Engineer: A tryptophan sits beside a leucine at this site on an XRE family transcriptional regulator. The target sequence is: MTLSEFFKSATPDERHRLAAACETSSEYLRHCVAKRRKPSPELARKLCAAEPRFTLAELRPDLWAYNSPNEASS

The starting minibinder, 71 residues long, is: STFLKFMRIRMLMNRMKGAESEDEAIRYYDQVFDLLEELREIADSPELERRIDRAQEELDEIFREVRRRLA

This is the structural model for those sequences.
Amino acid sequence: MTLSEFFKSATPDERHRLAAACETSSEYLRHCVAKRRKPSPELARKLCAAEPRFTLAELRPDLWAYNSPNEASS
Amino acid sequence: STFLKFMRIRMLMNRMKGAESEDEAIRYYDQVFDLLEELREIADSPELERRIDRAQEELDEIFREVRRRLA
Repeated sequence: MTLSEFFKSATPDERHRLAAACETSSEYLRHCVAKRRKPSPELARKLCAAEPRFTLAELRPDLWAYNSPNEASS
Repeated sequence: STFLKFMRIRMLMNRMKGAESEDEAIRYYDQVFDLLEELREIADSPELERRIDRAQEELDEIFREVRRRLA
């Protein structure tokens, strides 16, 4: 499940609970979905702890992706 | 001051380069990240914004290097 998919299916209460568990706001997480912000590694770990369907590589591929696909050297 | 915040950022980045675990590196990363966010909130010039962006890029590069060393 992606962060975007979570936001599509989650109730406002579920979004606020996730945000509270991560010591952030629902609005900040929405900015991460929109790609306007990057979550810190600490926030990424908290997200995965609160919702196990998230992965670090999906939240911060530039830091944790298992070898970003070597797309023909491009 | 802005100057003092950037000096603190550089000191933390240097400590992060020597981290002996990913957990330690993340703790330093988080402190630098918070300082950069504070600077973004008060930034009112293109020069300062470029310095913040460059520092953010350097921070991520250091983290990747540490992960590589510890892997």

Analyst: That tryptophan is target W64. The binder's second helix runs along target R37 to R45, while its third meets target R60 to W64. All structures and binding effects here are computed, not measured, and may be mistaken.

Engineer: The first round pairs the binder swaps D30K in helix 2 and R67Y in helix 3. What happens?

Analyst: It is about level by the score, so the start remains the incumbent. D30 only grazes target S40 and E42, whereas K30 forms a salt bridge with E42. Y67 keeps the arginine's contact with target W64 but loses its hydrogen bond to the L63 backbone. The effects may cancel, or both may be small.

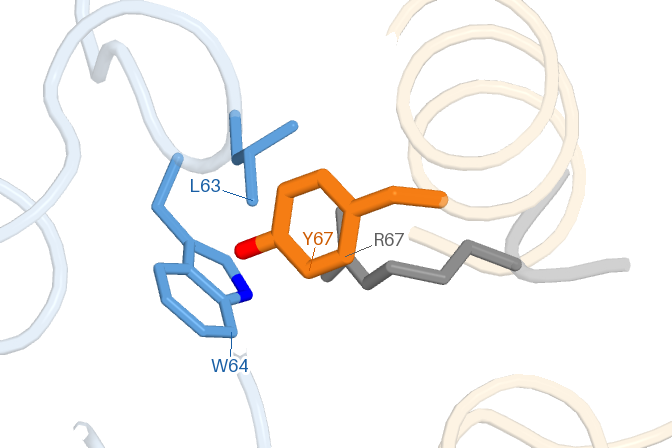
R67Y near target L63 and W64, with the old side chain gray, the new one orange and target residues blue. Only one of the repeated predictions is pictured each time, with dashes for its possible hydrogen bonds; the text counts only contacts that most of the models share.

Engineer: And D30K with E41D, both in helix 2?

Analyst: That is a predicted gain, and both are carried forward. K30 again pairs with target E42, while neither acid at binder position 41 makes a lasting contact. Binder Y29 loses its hydrogen bond to target R60 but picks up S40, and binder F63 reaches target P41. Neither swap can take the credit alone.

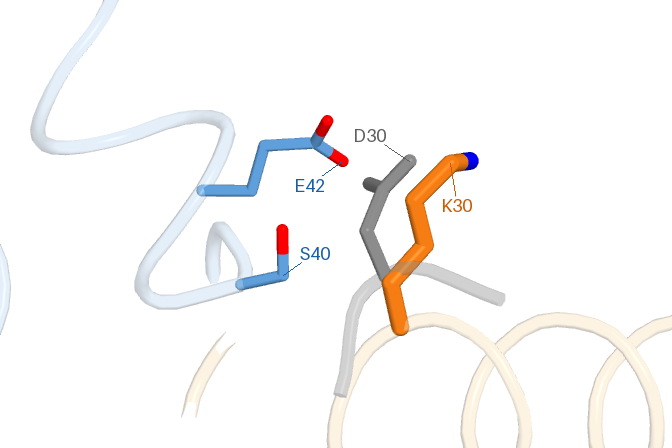
D30K beside target S40 and E42.

Engineer: What about F33H in helix 2 with E61R in helix 3?

Analyst: The pair is superior by the score and becomes the incumbent. F33 rests against target S40, while the more polar H33 hydrogen-bonds to target Y28. Binder Y29 regains its bond to target R60, and binder E37 pairs with target R37. Position 61 has no stable target contact either way, though it could still contribute.

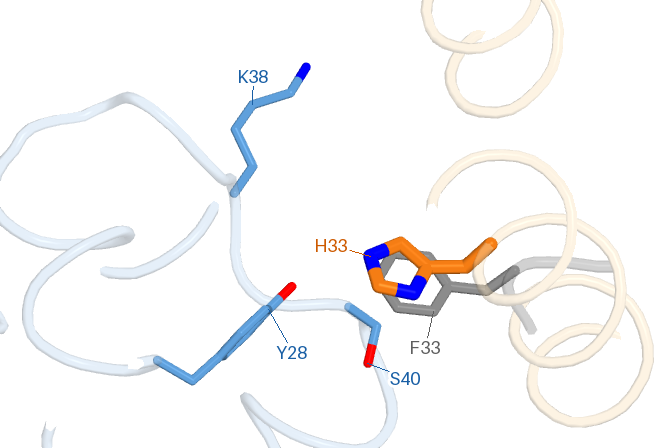
F33H with target Y28, K38 and S40.

Engineer: How do K30H and R67M fare?

Analyst: They bring a large predicted loss, and the incumbent stands. They replace a lysine lying against target E42 and an arginine holding target L63 and W64. The variant cannot be placed reliably, so its contacts are unknown.

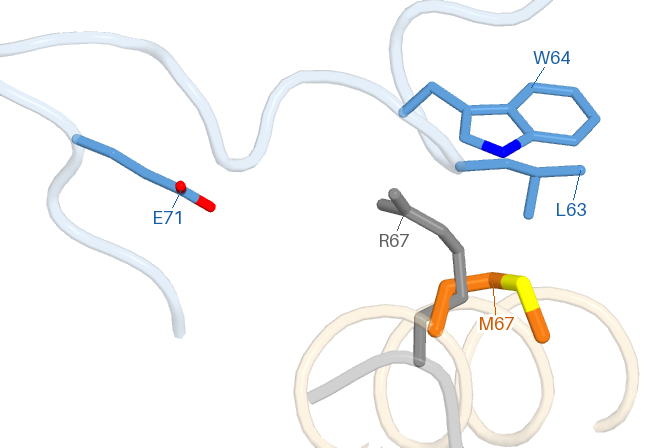
R67M with target L63, W64 and E71.

Engineer: What do Q56E and D60I do in helix 3?

Analyst: They give a predicted gain, and both stay. Binder D60 forms salt bridges with target K38 and R60, but sits close to the negative D62. I60 gives up those bridges and lies against target D62 and L63, so relief from charge repulsion may help. Binder Y29 also gains target L63, and binder E37 gains target Y28. Position 56 just brushes target K38 before and after.

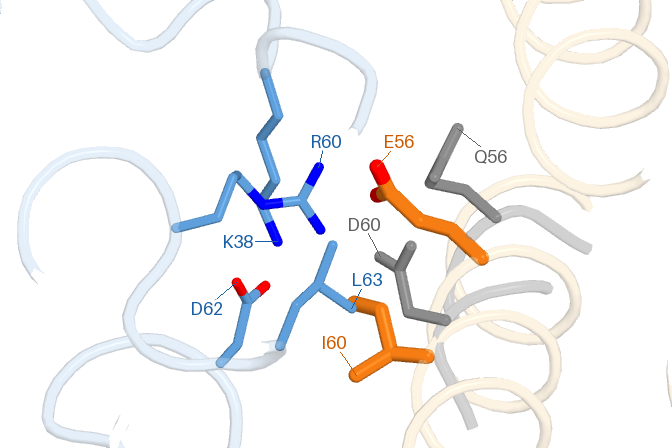
D60I and Q56E among target K38, R60, D62 and L63.

Engineer: And H33Y with I60L?

Analyst: That design is far inferior by the score and is dropped. In the incumbent, H33 now hydrogen-bonds to the backbone of target K38 and touches S40, while I60 covers target D62 and L63. A longer ring or different branching might spoil the fit, but there is no dependable pose to show it.

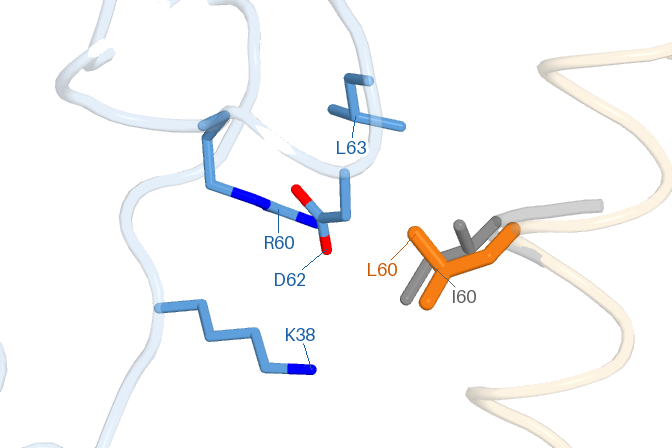
I60L with target K38, R60, D62 and L63.

Engineer: What about R40W alone, in helix 2?

Analyst: It is a predicted loss, so R40 stays. That binder arginine leans on target R37 despite their like charges, whereas tryptophan finds no lasting contact. The packing may be worth more than the repulsion costs.

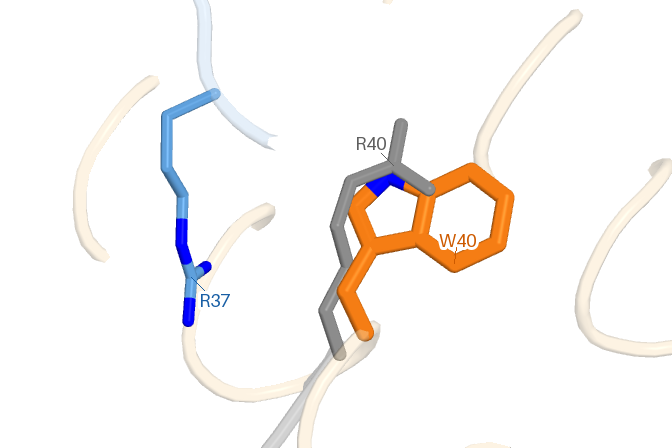
R40W beside target R37.

Engineer: How does the round with Y29I and I60Y go?

Analyst: By the score it is far inferior to the incumbent. Binder Y29, in helix 2, sits against target P41 and L63 and hydrogen-bonds to R60. Isoleucine cannot make that bond, and tyrosine at binder position 60 may crowd target D62 and L63. Both explanations are inferences, since no trustworthy pose emerges.

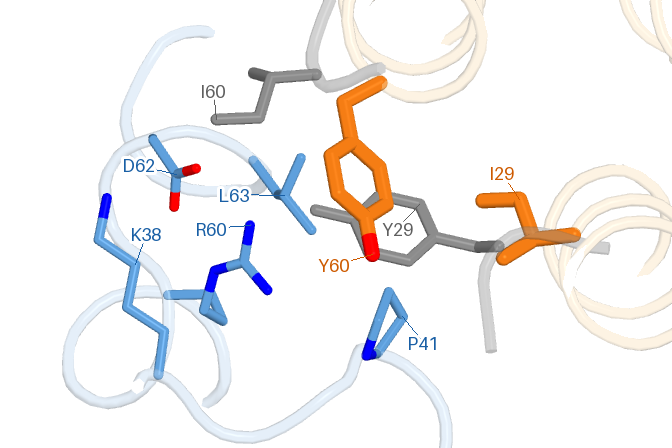
I60Y and Y29I with target K38, P41, R60, D62 and L63.

Engineer: And Y29V with E56L?

Analyst: The predicted loss is again large, and neither is kept. The binder's placement is uncertain here too. Since E56 hardly reaches target K38, losing the ring and hydroxyl of binder Y29 is the likelier cause, though it is not isolated.

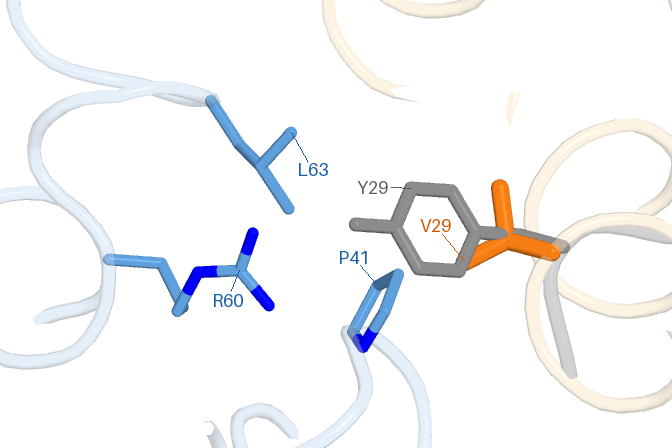
Y29V laid onto the earlier design's pose, with target P41, R60 and L63.

Engineer: What comes of E37L and D41S in helix 2?

Analyst: A large predicted loss, leaving the incumbent in place. Both binder acids now form salt bridges with target R37, and E37 also touches and hydrogen-bonds to target Y28. L37 merely skims that arginine and S41 has no stable partner, which suggests this patch favors negative charge.

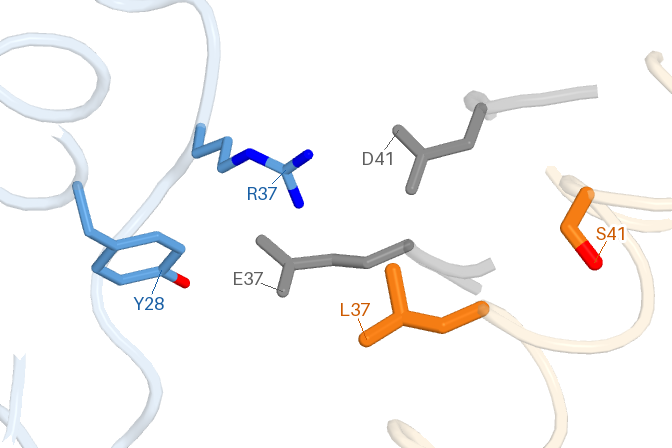
E37L and D41S facing target Y28 and R37.

Engineer: How about R40A with E56R?

Analyst: The pair is inferior by the score and is set aside. Alanine loses the contact with target R37, as tryptophan does, and R56 loses the faint touch on target K38. Placing an arginine near that lysine could also be unfavorable.

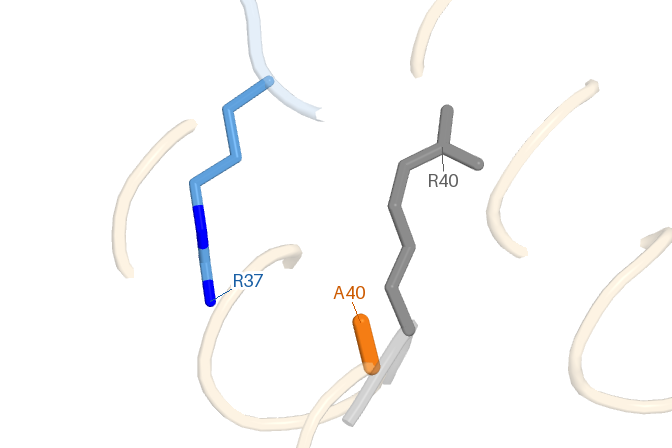
R40A next to target R37.

Engineer: What about I26V in helix 2 with R67L?

Analyst: It is roughly a tie, so the incumbent holds. V26 reaches the same target residues as I26, namely P41, E42 and R45. L67 still touches target W64 but lacks the bond to the L63 backbone, and binder E22 exchanges its hydrogen bond to W64 for contact with R45. Preserving the packing may be enough here.

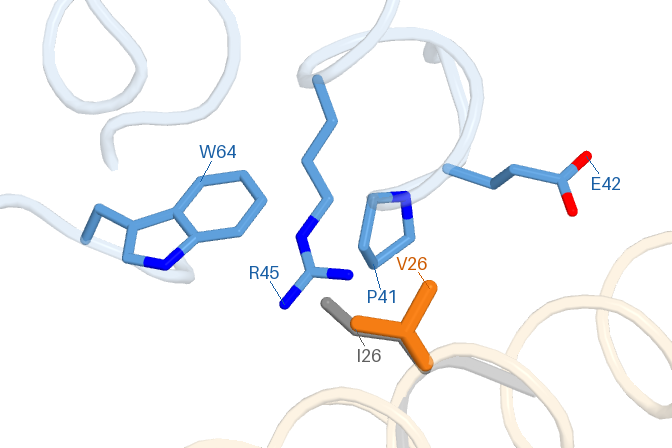
I26V with target P41, E42, R45 and W64.

Engineer: And E56D with R67I?

Analyst: That is a predicted loss, and neither is adopted. D56 gains a salt bridge with target K38, and binder R64 takes over the bond to the target L63 backbone. However, I67 loses target W64, as does the hydrogen bond from binder E22. Tyrosine and leucine at 67 both keep W64 in rounds that tie, so that packing may be what matters.

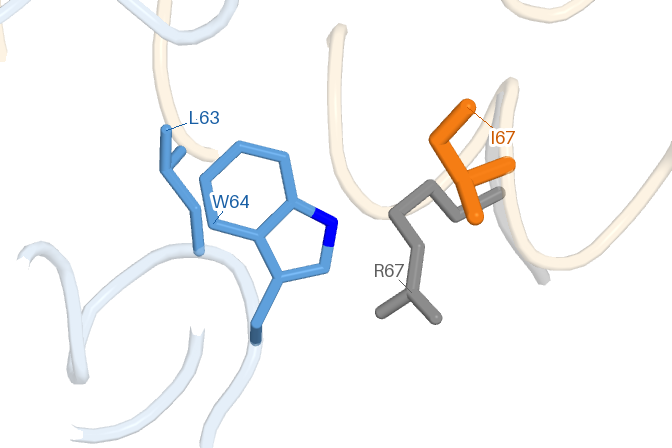
R67I near target L63 and W64.

Engineer: What does K30D do by itself?

Analyst: It is superior by the score, so the starting aspartate returns to the incumbent. The lysine's salt bridge with target E42 goes, but D30 now hydrogen-bonds to target S40 and the E42 backbone while still touching E42. A short carboxylate suits the exposed backbone NH groups at the start of a helix, which may explain the result. At the outset D30 hardly reaches these residues, so its value seems to depend on the surrounding swaps.

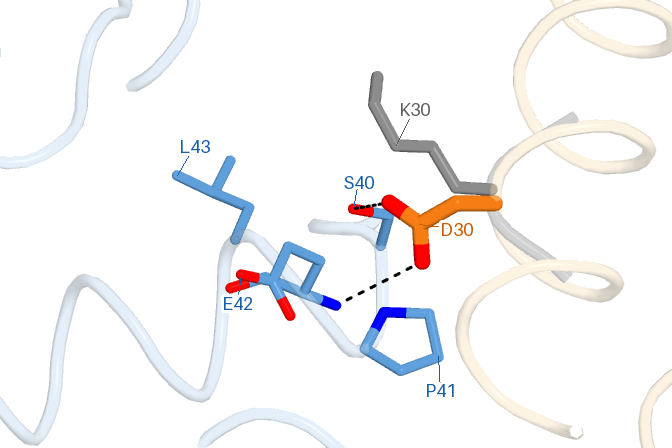
K30D with target S40, P41, E42 and L43.

Engineer: How do I26L and F63I compare?

Analyst: They are far inferior by the score and are discarded. L26 keeps target P41 but loses E42 and R45. In helix 3, binder F63 spans target L63 and W64, while I63 reaches only the leucine. Binder E22 and R67 also lose their holds on W64, and binder D30 its bond to target S40, so the disturbance appears to spread.

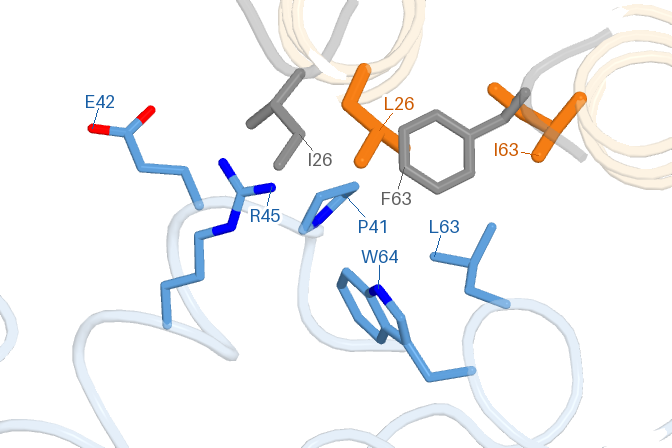
I26L and F63I with target P41, E42, R45, L63 and W64.

Engineer: And F63M alone?

Analyst: A predicted loss results, so F63 stays. Methionine keeps target L63 but misses W64, and a new contact between binder R64 and target Y66 does not make up for it. The broad phenyl ring seems better suited to covering both residues.

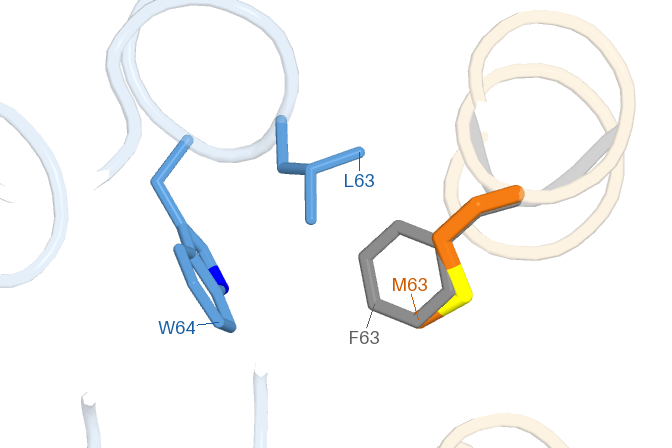
F63M against target L63 and W64.

Engineer: What about E37V?

Analyst: The predicted loss is large, and E37 is retained. Valine gives up target Y28 and the salt bridge with target R37, which it only grazes. Binder H33 also loses its bond to the target K38 backbone. This single swap shows that the glutamate matters to the prediction even with binder D41 present.

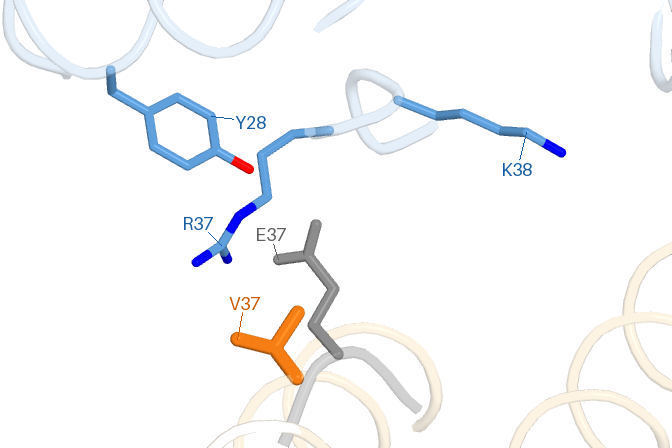
E37V with target Y28, R37 and K38.

Engineer: How do D23E in helix 2 and I60L fare?

Analyst: They are far inferior by the score, and the incumbent is unchanged. E23 keeps the aspartate's salt bridge with target R45, but the longer chain brings its charge near target E42. L60 touches target D62 and L63 as I60 does, yet binder F63 and R67 both slip off target W64. Either swap could be responsible.

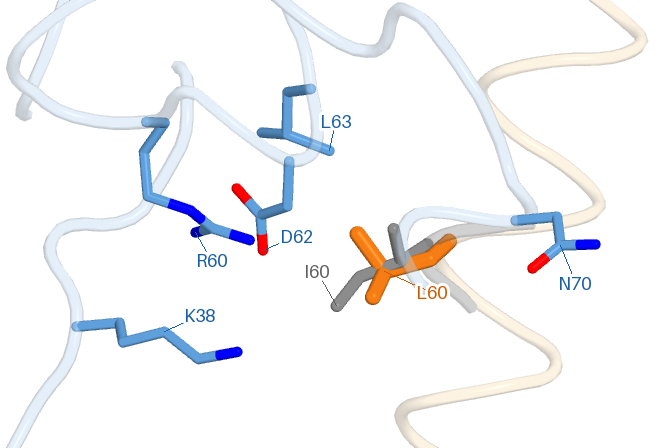
I60L among target K38, R60, D62, L63 and N70.

Engineer: Which design is best overall?

Analyst: The incumbent after K30D, which is far superior to the start by the score and has a confidently predicted interface. It carries F33H, E41D, Q56E, D60I and E61R, and its sequence is: STFLKFMRIRMLMNRMKGAESEDEAIRYYDQVHDLLEELRDIADSPELERRIDRAEEELIRIFREVRRRLA

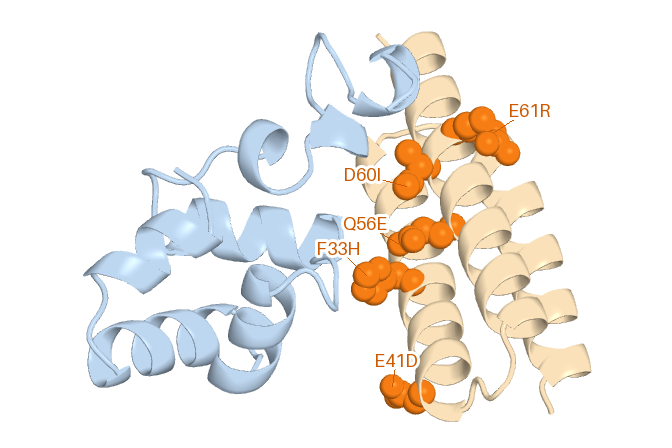
The final complex, with the target pale blue, the binder pale orange and side chains that differ from the start as orange spheres.

Engineer: So what does this target want from a binder?

Analyst: The predictions favor a nonpolar center over target P41, L63 and W64. The binder supplies it with phenylalanine at 63, tyrosine at 29, isoleucine at 60, isoleucine or valine at 26, and a side chain at 67 that reaches the tryptophan. Of these, only position 63 is tested alone.

Around that center, they favor well-placed polar groups. Binder E37 engages target Y28 and R37, with binder D41 sharing that arginine and binder R40 preferred nearby despite its charge. Binder D30 and H33 hydrogen-bond along target K38 to E42, and binder D23 pairs with target R45.

They disfavor nonpolar swaps at binder position 37, small aliphatic ones at 29, and changes that pull packing away from target W64. Even conservative swaps deserve caution, since leucine for isoleucine at binder position 26 or 60 appears only in pairs with large predicted losses.